Side-chain swaps in a nanobody against a Lotharella helical domain

The target was a protein from Lotharella annotated as containing a Maintenance of Photosystem II under High light 2 C-terminal domain, and the sequence used may be just one domain of it. The site was a largely helical surface, with hydrophobic and aromatic side chains flanked by charged ones.

Target sequence: MAEHYVVQAVGKLLEISEEMESENLSTATETLFKPGPNGWVTPLVQTLSEMSTTAEQRQSCAALEKSLFQMCNAAESKNIEGMRTAYSSIYSSLYNWAAKTELEGTVHKMLI

Starting nanobody: EVQLVESGGGLVEAGGSLRLSCVASGLTSSILSMAWFRQVPGQEREFVSHIFLDVPSTYYADSVKGRFTISRDNAKNAMYLQMNELKPDDTAVYYCAAARFLYRGITRPERYAFWGQGTQVTVSS

Computed backbone of the complex, before any changes:
């Protein structure tokens, strides 16, 4: 169900922002990759791809996947500026996927 | 690394309008969102409005909703606040602010990494 994964992703982004703000790069990397084979990134991308019903959602999901890949690479190379750039793209892609769905309001409320 | 400069403040009679501008320079690609806050001497900064730069999402304080409109022009690295139906209670120094990341509590000033110098808005009766 897309709601679970979208809410989880926004929560992870909120956690990552606090870790990057405090310069906790290893902790931010752990939040992004979370131990075990079932981290949050792969099931998010797969679920949103399967649930995309519009061209705009498919484009947003593709952009999200690219941005998450860039984030993971930046984190592994300890490239903090690369992580900051990818972060903005991840949020924009996720928001645009949820736009004009019932999930848009959910994402909106999580930031208040 | 990011500089914000406000303009457009001034003296206006109650019921009037002003348009505030905020121009960003420097490493502006690091900015996710921008906001307007206002402050009366002796009080904490009060949230006015917030806008994301790359998605169509805006927020307003209840006290200004319907009277104020936030907008942006990414080509000019600028954010605007159109203030209509101004009241004496709107008198304050207005600050432009910017954030790099998502934060819970976007109405909190401590969530914003970059700030302008402020522009005075005075509404007379």
């Amino acid at each position: 169900m897309a709601e679970h994964y979208v809410v989880q992703a926004v929560g992870k982004l909120l956690e990552i922002s606090e870790e990057m703000e405090s310069e906790n790069l290893s902790t931010a990397t752990e939040t992004l990759f979370k131990p075990g084979p079932n981290g949050w990134v792969t099931p998010l991308v797969q679920t949103l791809s399967e649930m995309s019903t519009t061209a705009e959602q498919r484009q947003s999901c593709a952009a999200l996947e690219k941005s998450l890949f860039q984030m993971c690479n930046a984190a592994e190379s300890k490239n903090i500026e690369g992580m900051r750039t990818a972060y903005s793209s991840i949020y924009s892609s996720l928001y645009n996927w949820a736009a004009k769905t019932e999930l848009e309001g959910t994402v909106h409320k999580m930031l208040i | 690394e990011v500089q914000l400069v406000e303009s457009g403040g001034g003296l206006v009679e109650a019921g009037g309008s002003l348009r505030l501008s905020c121009v960003a320079s420097g490493l502006t690609s690091s900015i996710l969102s921008m906001a307007w806050f206002r402050q009366v001497p002796g009080q904490e900064r009060e949230f006015v409005s917030h806008i994301f730069l790359d998605v169509p999402s805006t927020y307003y304080a209840d006290s200004v909703k319907g009277r104020f409109t936030i907008s942006r022009d990414n080509a000019k690295n600028a954010m605007y606040l159109q203030m209509n139906e101004l009241k004496p209670d709107d008198t304050a120094v207005y600050y432009c602010a910017a954030a790099r990341f998502l934060y819970r509590g976007i109405t909190r000033p401590e969530r914003y990494a970059f700030w302008g110098q402020g522009t005075q808005v005075t509404v007379s009766s």

Residues were numbered sequentially along each chain, without an antibody numbering scheme. All structures and outcomes were computed, and none was confirmed by experiment. Each trial was compared with the parent, the best design up to that point.

At the start, the binder's CDR3 lay against target Leu13, Ser17, Met20, Glu21, Arg84 and Tyr87, and its backbone paired with target Leu111 and Ile112. CDR2 covered target Tyr91, Ser92, Tyr95 and His108, while CDR1 touched target Ser88.

The first trial, p.Phe101Ser, was strongly disfavored by the calculation. The CDR3 phenylalanine had rested against target Ser17, Met20, Arg84 and Tyr87. With serine, the binder could not be placed reliably, suggesting that this patch needed a large ring to cover it.

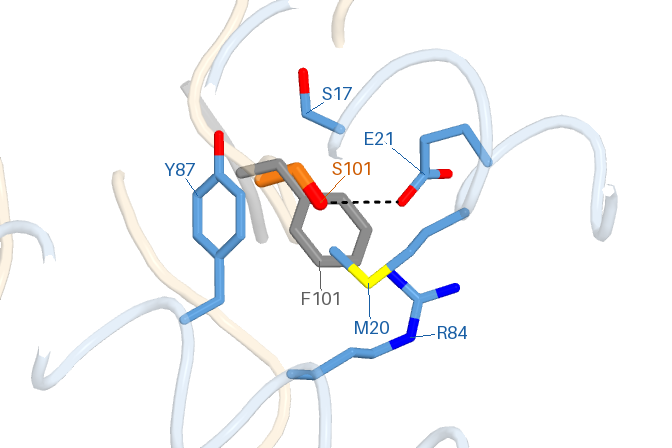
The p.Phe101Ser swap beside target Ser17, Met20, Glu21, Arg84 and Tyr87, with the old side chain gray, the new one orange and target residues blue. Dashes in these pictures mark polar contacts in a single prediction; the description keeps to bonds found in a majority of the models.

The pair p.Phe101Tyr + p.Ala113Ser was predicted to be helpful. Tyr101 kept the ring's contacts, reached target Glu21 and hydrogen-bonded to target Arg84. CDR3 Ser113 also bonded to Glu21, where alanine had made no lasting contact. Each new hydroxyl plausibly suited these charged neighbors, though their contributions were not separated. Both were carried forward.

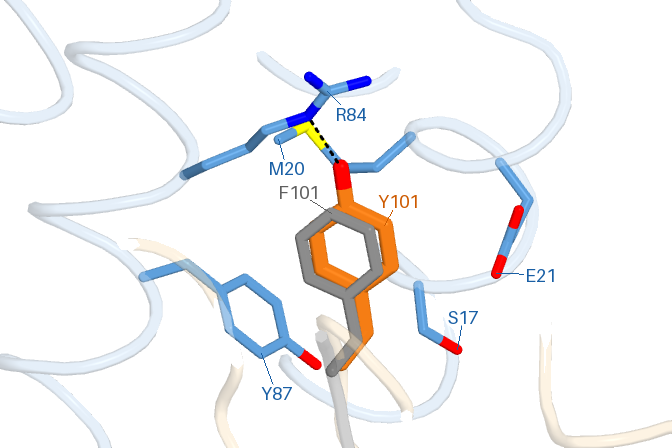
The p.Phe101Tyr swap with target Ser17, Met20, Glu21, Arg84 and Tyr87.

With p.Asp54Asn + p.Arg100Tyr, the design was expected to be a stronger binder, and it became the parent. CDR2 Asp54 had only grazed target Ser88 and Ser92. Asparagine, which can donate hydrogen bonds as aspartate cannot, bonded to Ser88's side chain and backbone and leaned on Ser92. CDR3 Tyr100 stayed against target Arg84 without arginine's like charge. Elsewhere, binder Ser30 gained a bond to target Glu81, and binder Tyr59 stopped bonding to target His108.

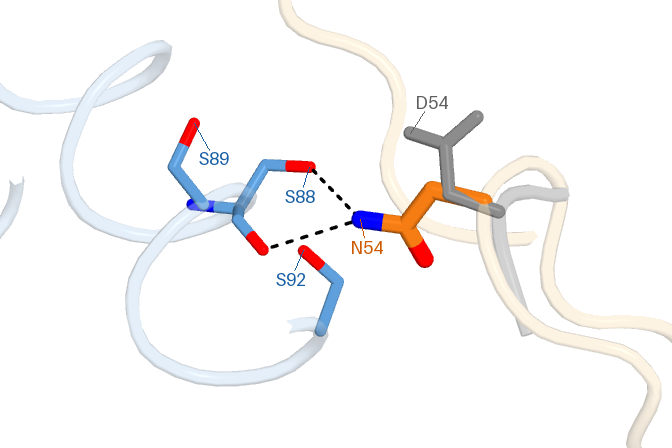
The p.Asp54Asn swap with target Ser88, Ser89 and Ser92.

The calculation disfavored p.Ser30Asn + p.Tyr103Asn. CDR1 Asn30 stayed against target Arg84 but traded the Glu81 bond for one to target Thr85. CDR3 Tyr103 had touched target Ser17 and bonded to Glu21, whereas asparagine only brushed target Leu14 and Leu111. It may have been too short to reach the glutamate, though either swap could have contributed.

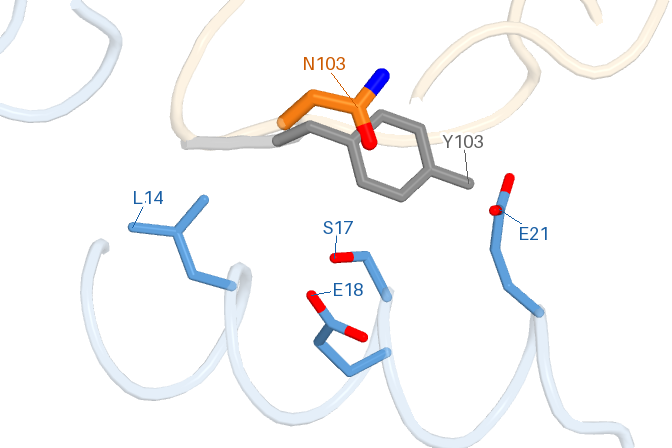
The p.Tyr103Asn swap with target Leu14, Ser17, Glu18 and Glu21.

Next, p.Pro56His + p.Ser113Val was predicted to be very harmful. CDR2 Pro56 had lain against target Tyr95 and bonded to it through its backbone, while Ser113 by then only skimmed target Glu21. Neither replacement held a contact. Binder Asn54 also lost its hold on target Ser92 and the Ser88 backbone, and binder Arg111 lost a salt bridge to target Glu18. Proline's rigidity may have kept CDR2 in shape.

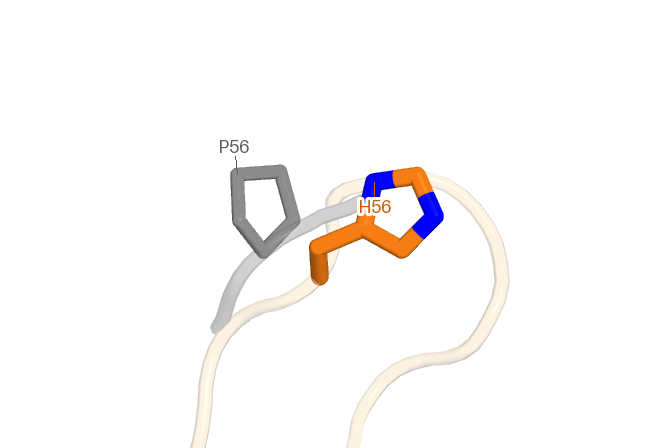
The p.Pro56His swap, with the old binder superimposed on the new pose and no target residue near enough to draw.

The p.Leu102Met variant was expected to be a much weaker binder. CDR3 Leu102 had nestled among target Leu13, Leu14, Tyr87, Tyr91 and Leu111, with its backbone bonded to Ser17 and Tyr87. Methionine kept all of this and added target Val10, so the contacts did not explain the result. A compact, branched side chain may have fitted better than a flexible one.

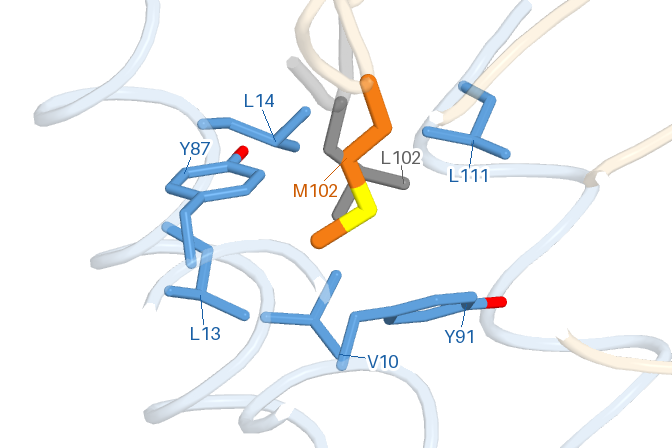
The p.Leu102Met swap among target Val10, Leu13, Leu14, Tyr87, Tyr91 and Leu111.

The combination p.Leu32Ile + p.Arg104Asn was heavily disfavored by the calculation. CDR1 Leu32 had touched target Ser88, and the long CDR3 Arg104 had lain along target Leu14. The variant gave no trustworthy binding arrangement, leaving it unclear whether the altered branching or the shorter side chain mattered more.

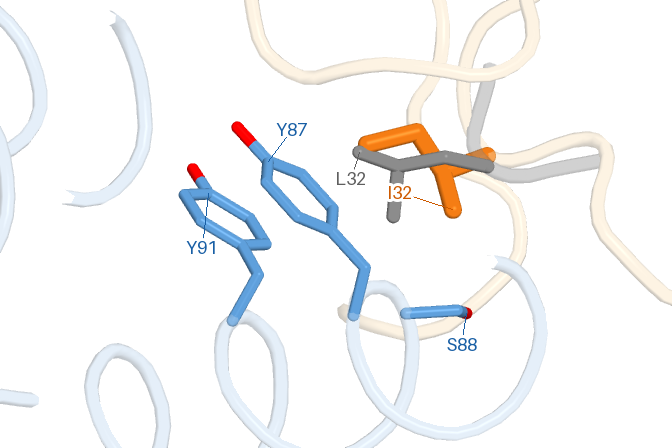
The p.Leu32Ile swap with target Tyr87, Ser88 and Tyr91.

For p.Tyr101Glu + p.Arg111Leu, the predicted harm was large. Glu101 gave up the ring's whole patch and bonded to target Ser88 instead, while leucine at CDR3 position 111 could not keep the salt bridge to target Glu18. The binder shifted, and its Ser30 and Leu32 lost their contacts. Although target Arg84 offered an opposite charge, glutamate apparently could not stand in for the ring.

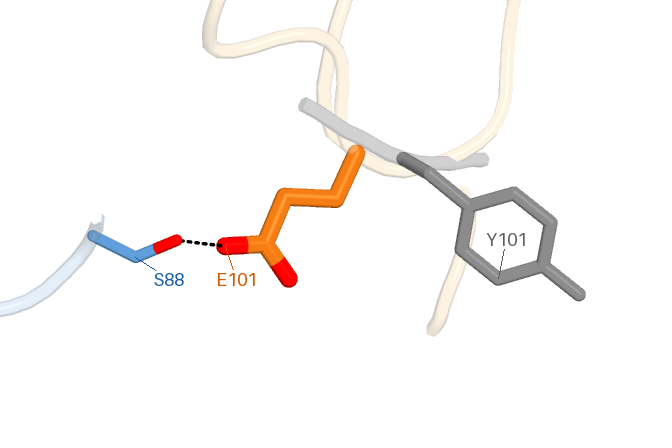
The p.Tyr101Glu swap with target Ser88, the old binder superimposed on the new pose.

The trial of p.Leu32Arg + p.Tyr101Arg gave what was expected to be a weaker binder. Both arginines formed salt bridges with target Glu81, and Arg32 bonded to target Thr85. However, Arg101 left the ring's patch and sat near the like charge of target Arg84. The pose moved, bringing binder Tyr103 onto target Met20 and Arg84 and pulling binder Phe52 off target Tyr91. The salt bridges seemingly did not repay the lost packing.

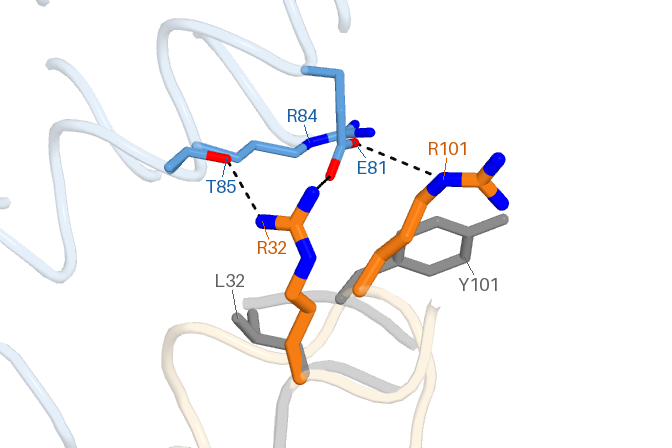
The p.Leu32Arg + p.Tyr101Arg swaps with target Glu81, Arg84 and Thr85, the old binder superimposed on the new pose.

The calculation strongly disfavored p.Leu32Tyr + p.Asn54Asp. Tyr32 still touched target Ser88, but Asp54 bonded to Ser92 in place of Ser88. The binder shifted, taking its Ser30 and Tyr100 off target Arg84. The added bulk, the missing amide or both may have displaced it.

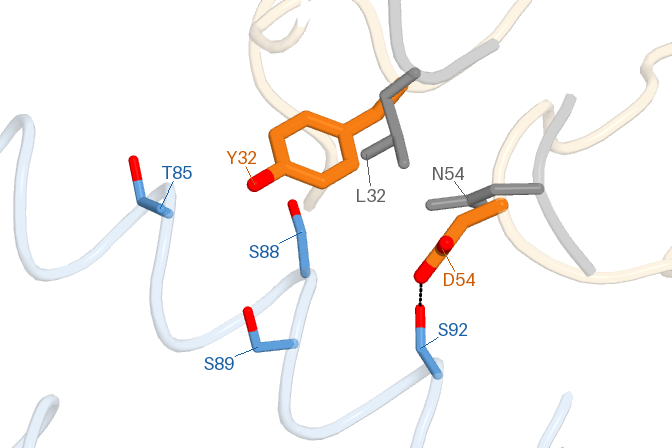
The p.Leu32Tyr + p.Asn54Asp swaps with target Thr85, Ser88, Ser89 and Ser92, the old binder superimposed on the new pose.

The reversion p.Tyr100Arg was predicted to be helpful and was kept. Arginine lay against target Arg84 as tyrosine had, despite the like charge, so the local contacts did not explain the gain. Binder Tyr59 regained a bond to target His108 and binder Tyr101 bonded to the target Met20 backbone, while binder Ser30, Asn54 and Tyr103 lost some contact. The new parent differed from the second trial's design only by Asn54, which isolated that swap as beneficial.

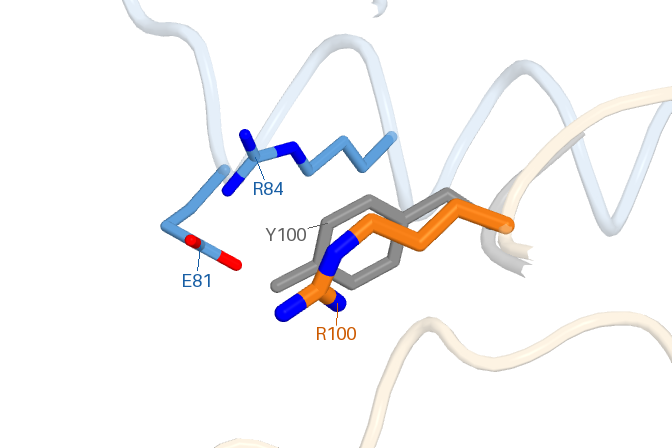
The p.Tyr100Arg swap with target Glu81 and Arg84.

The pair p.Ala99Asn + p.Tyr103Lys was predicted to be harmless but no real improvement, so the parent stayed. CDR3 position 99 made no lasting target contact with either residue. Lys103 replaced tyrosine's Ser17 contact and Glu21 hydrogen bond with a salt bridge to target Glu21. Together with the asparagine variant, this suggested that reaching Glu21 mattered more than having a ring here.

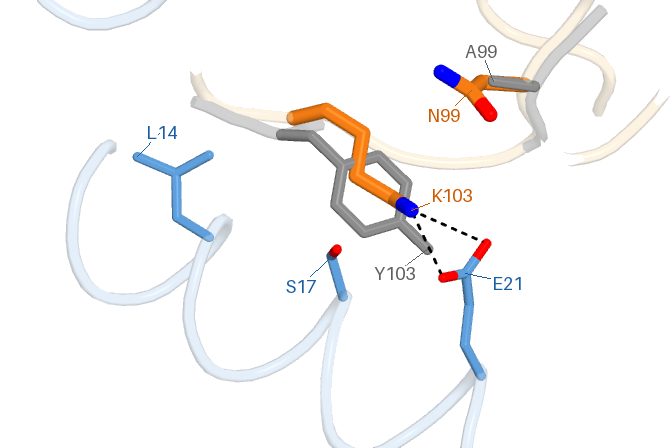
The p.Ala99Asn + p.Tyr103Lys swaps with target Leu14, Ser17 and Glu21.

A much weaker binder was expected from p.Tyr59Arg + p.Ile106Phe. CDR2 Arg59 bonded to target His108 but lost tyrosine's contact with target Ile112. CDR3 Phe106 still touched target Leu111, yet lost both Ile112 and the backbone pairing with Leu111. The larger ring may have pried the backbones apart, though the swaps were not tested separately.

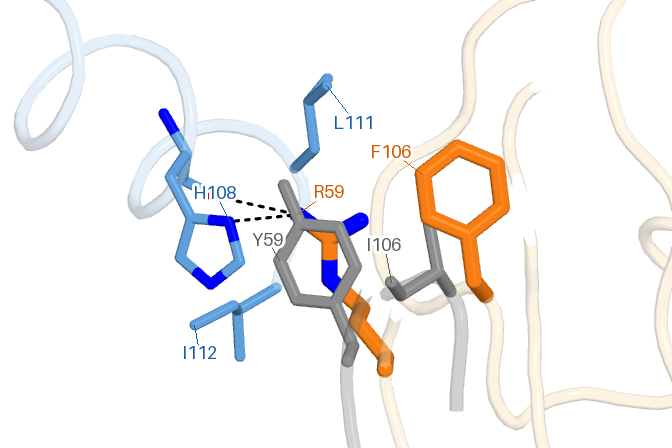
The p.Tyr59Arg + p.Ile106Phe swaps with target His108, Leu111 and Ile112.

The swaps p.Asn54Asp + p.Pro56Ile were predicted to be very harmful. Asp54 lost the bond to target Ser88 and sat loosely by Ser92 and Asn96. Ile56 kept only a glancing contact with target Tyr95, without proline's backbone bond. Hydrophobicity alone did not appear to preserve the fit of CDR2.

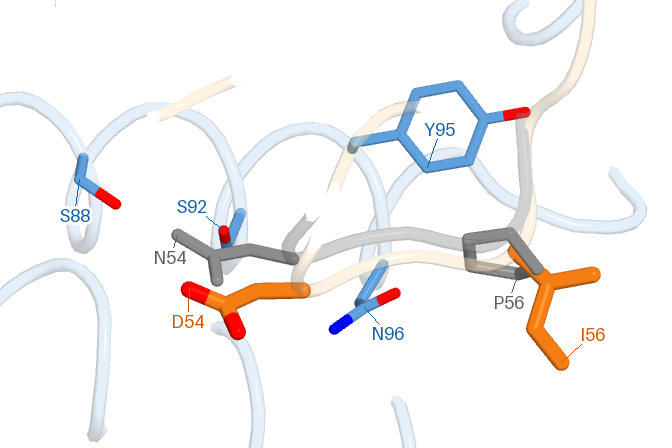
The p.Asn54Asp + p.Pro56Ile swaps with target Ser88, Ser92, Tyr95 and Asn96.

The calculation sharply disfavored p.Leu32Ile + p.Tyr59Phe. Ile32 added target Tyr87 and Tyr91 to its Ser88 contact. Phe59 stayed against target His108 and Ile112 but had no hydroxyl to bond to the histidine. That loss may have mattered, but an earlier parent had lacked the bond too, and Ile32 had already appeared in a strongly disfavored pair.

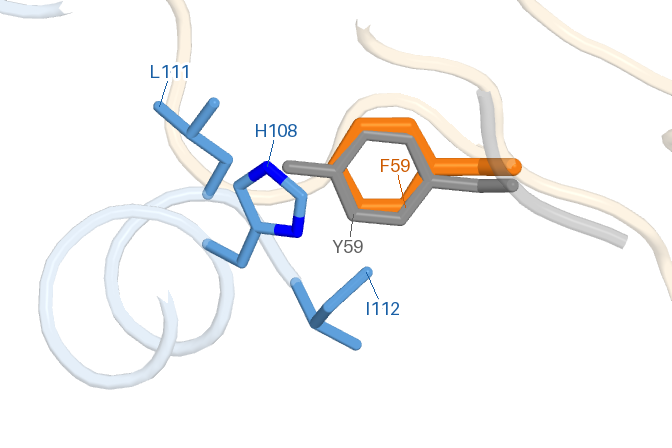
The p.Tyr59Phe swap with target His108, Leu111 and Ile112.

On its own, p.Phe52Tyr was predicted to be very harmful. CDR2 Phe52 had touched target Tyr91 and Leu111, and tyrosine kept only Tyr91. Binder Tyr59, Tyr101 and Leu102 also lost contacts, with target His108, Met20 and Leu14 respectively. The hydroxyl probably fitted poorly in this hydrophobic spot and unsettled the surrounding interface.

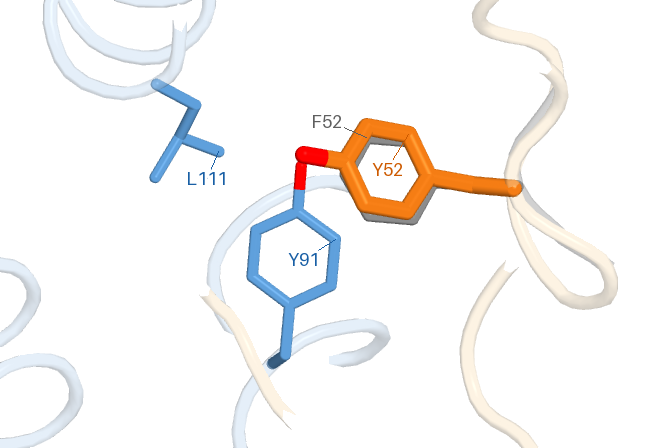
The p.Phe52Tyr swap with target Tyr91 and Leu111.

The best design overall carried p.Asp54Asn + p.Phe101Tyr + p.Ala113Ser. It was expected to be a much stronger binder than the start, and its interface was modelled with confidence.

Final nanobody: EVQLVESGGGLVEAGGSLRLSCVASGLTSSILSMAWFRQVPGQEREFVSHIFLNVPSTYYADSVKGRFTISRDNAKNAMYLQMNELKPDDTAVYYCAAARYLYRGITRPERYSFWGQGTQVTVSS

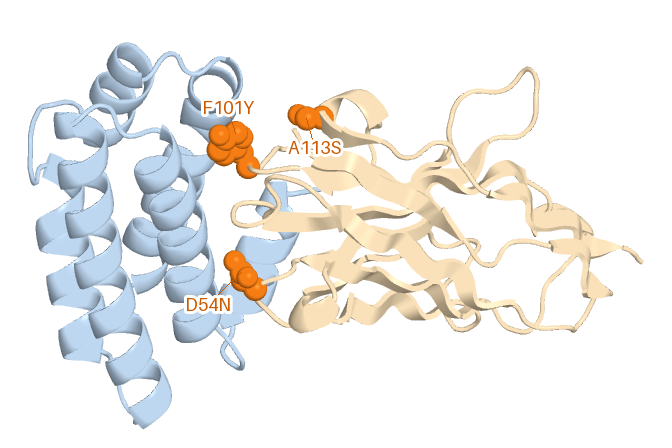
The whole final complex, with the target pale blue, the binder pale orange and side chains that differ from the start as orange spheres.

The predictions favored a binder anchored by an aromatic ring at position 101, with tyrosine bonding to target Arg84, and by Leu102 and Phe52 against the target's hydrophobic core of Leu13, Tyr91 and Leu111. They favored an amide at binder position 54 for target Ser88. On evidence from paired swaps, they also favored keeping binder Leu32, Pro56 against target Tyr95, Tyr59 against target His108, Arg104 along target Leu14 and Ile106 paired with the target's tail. Target Glu21 was best met by a long hydrogen-bond donor at binder position 103, with Ser113 alongside, and Arg100 was preferred to tyrosine despite its charge. The changes to avoid were small or charged residues at binder position 101, aspartate at 54, and even the conservative-looking methionine at 102 or tyrosine at 52.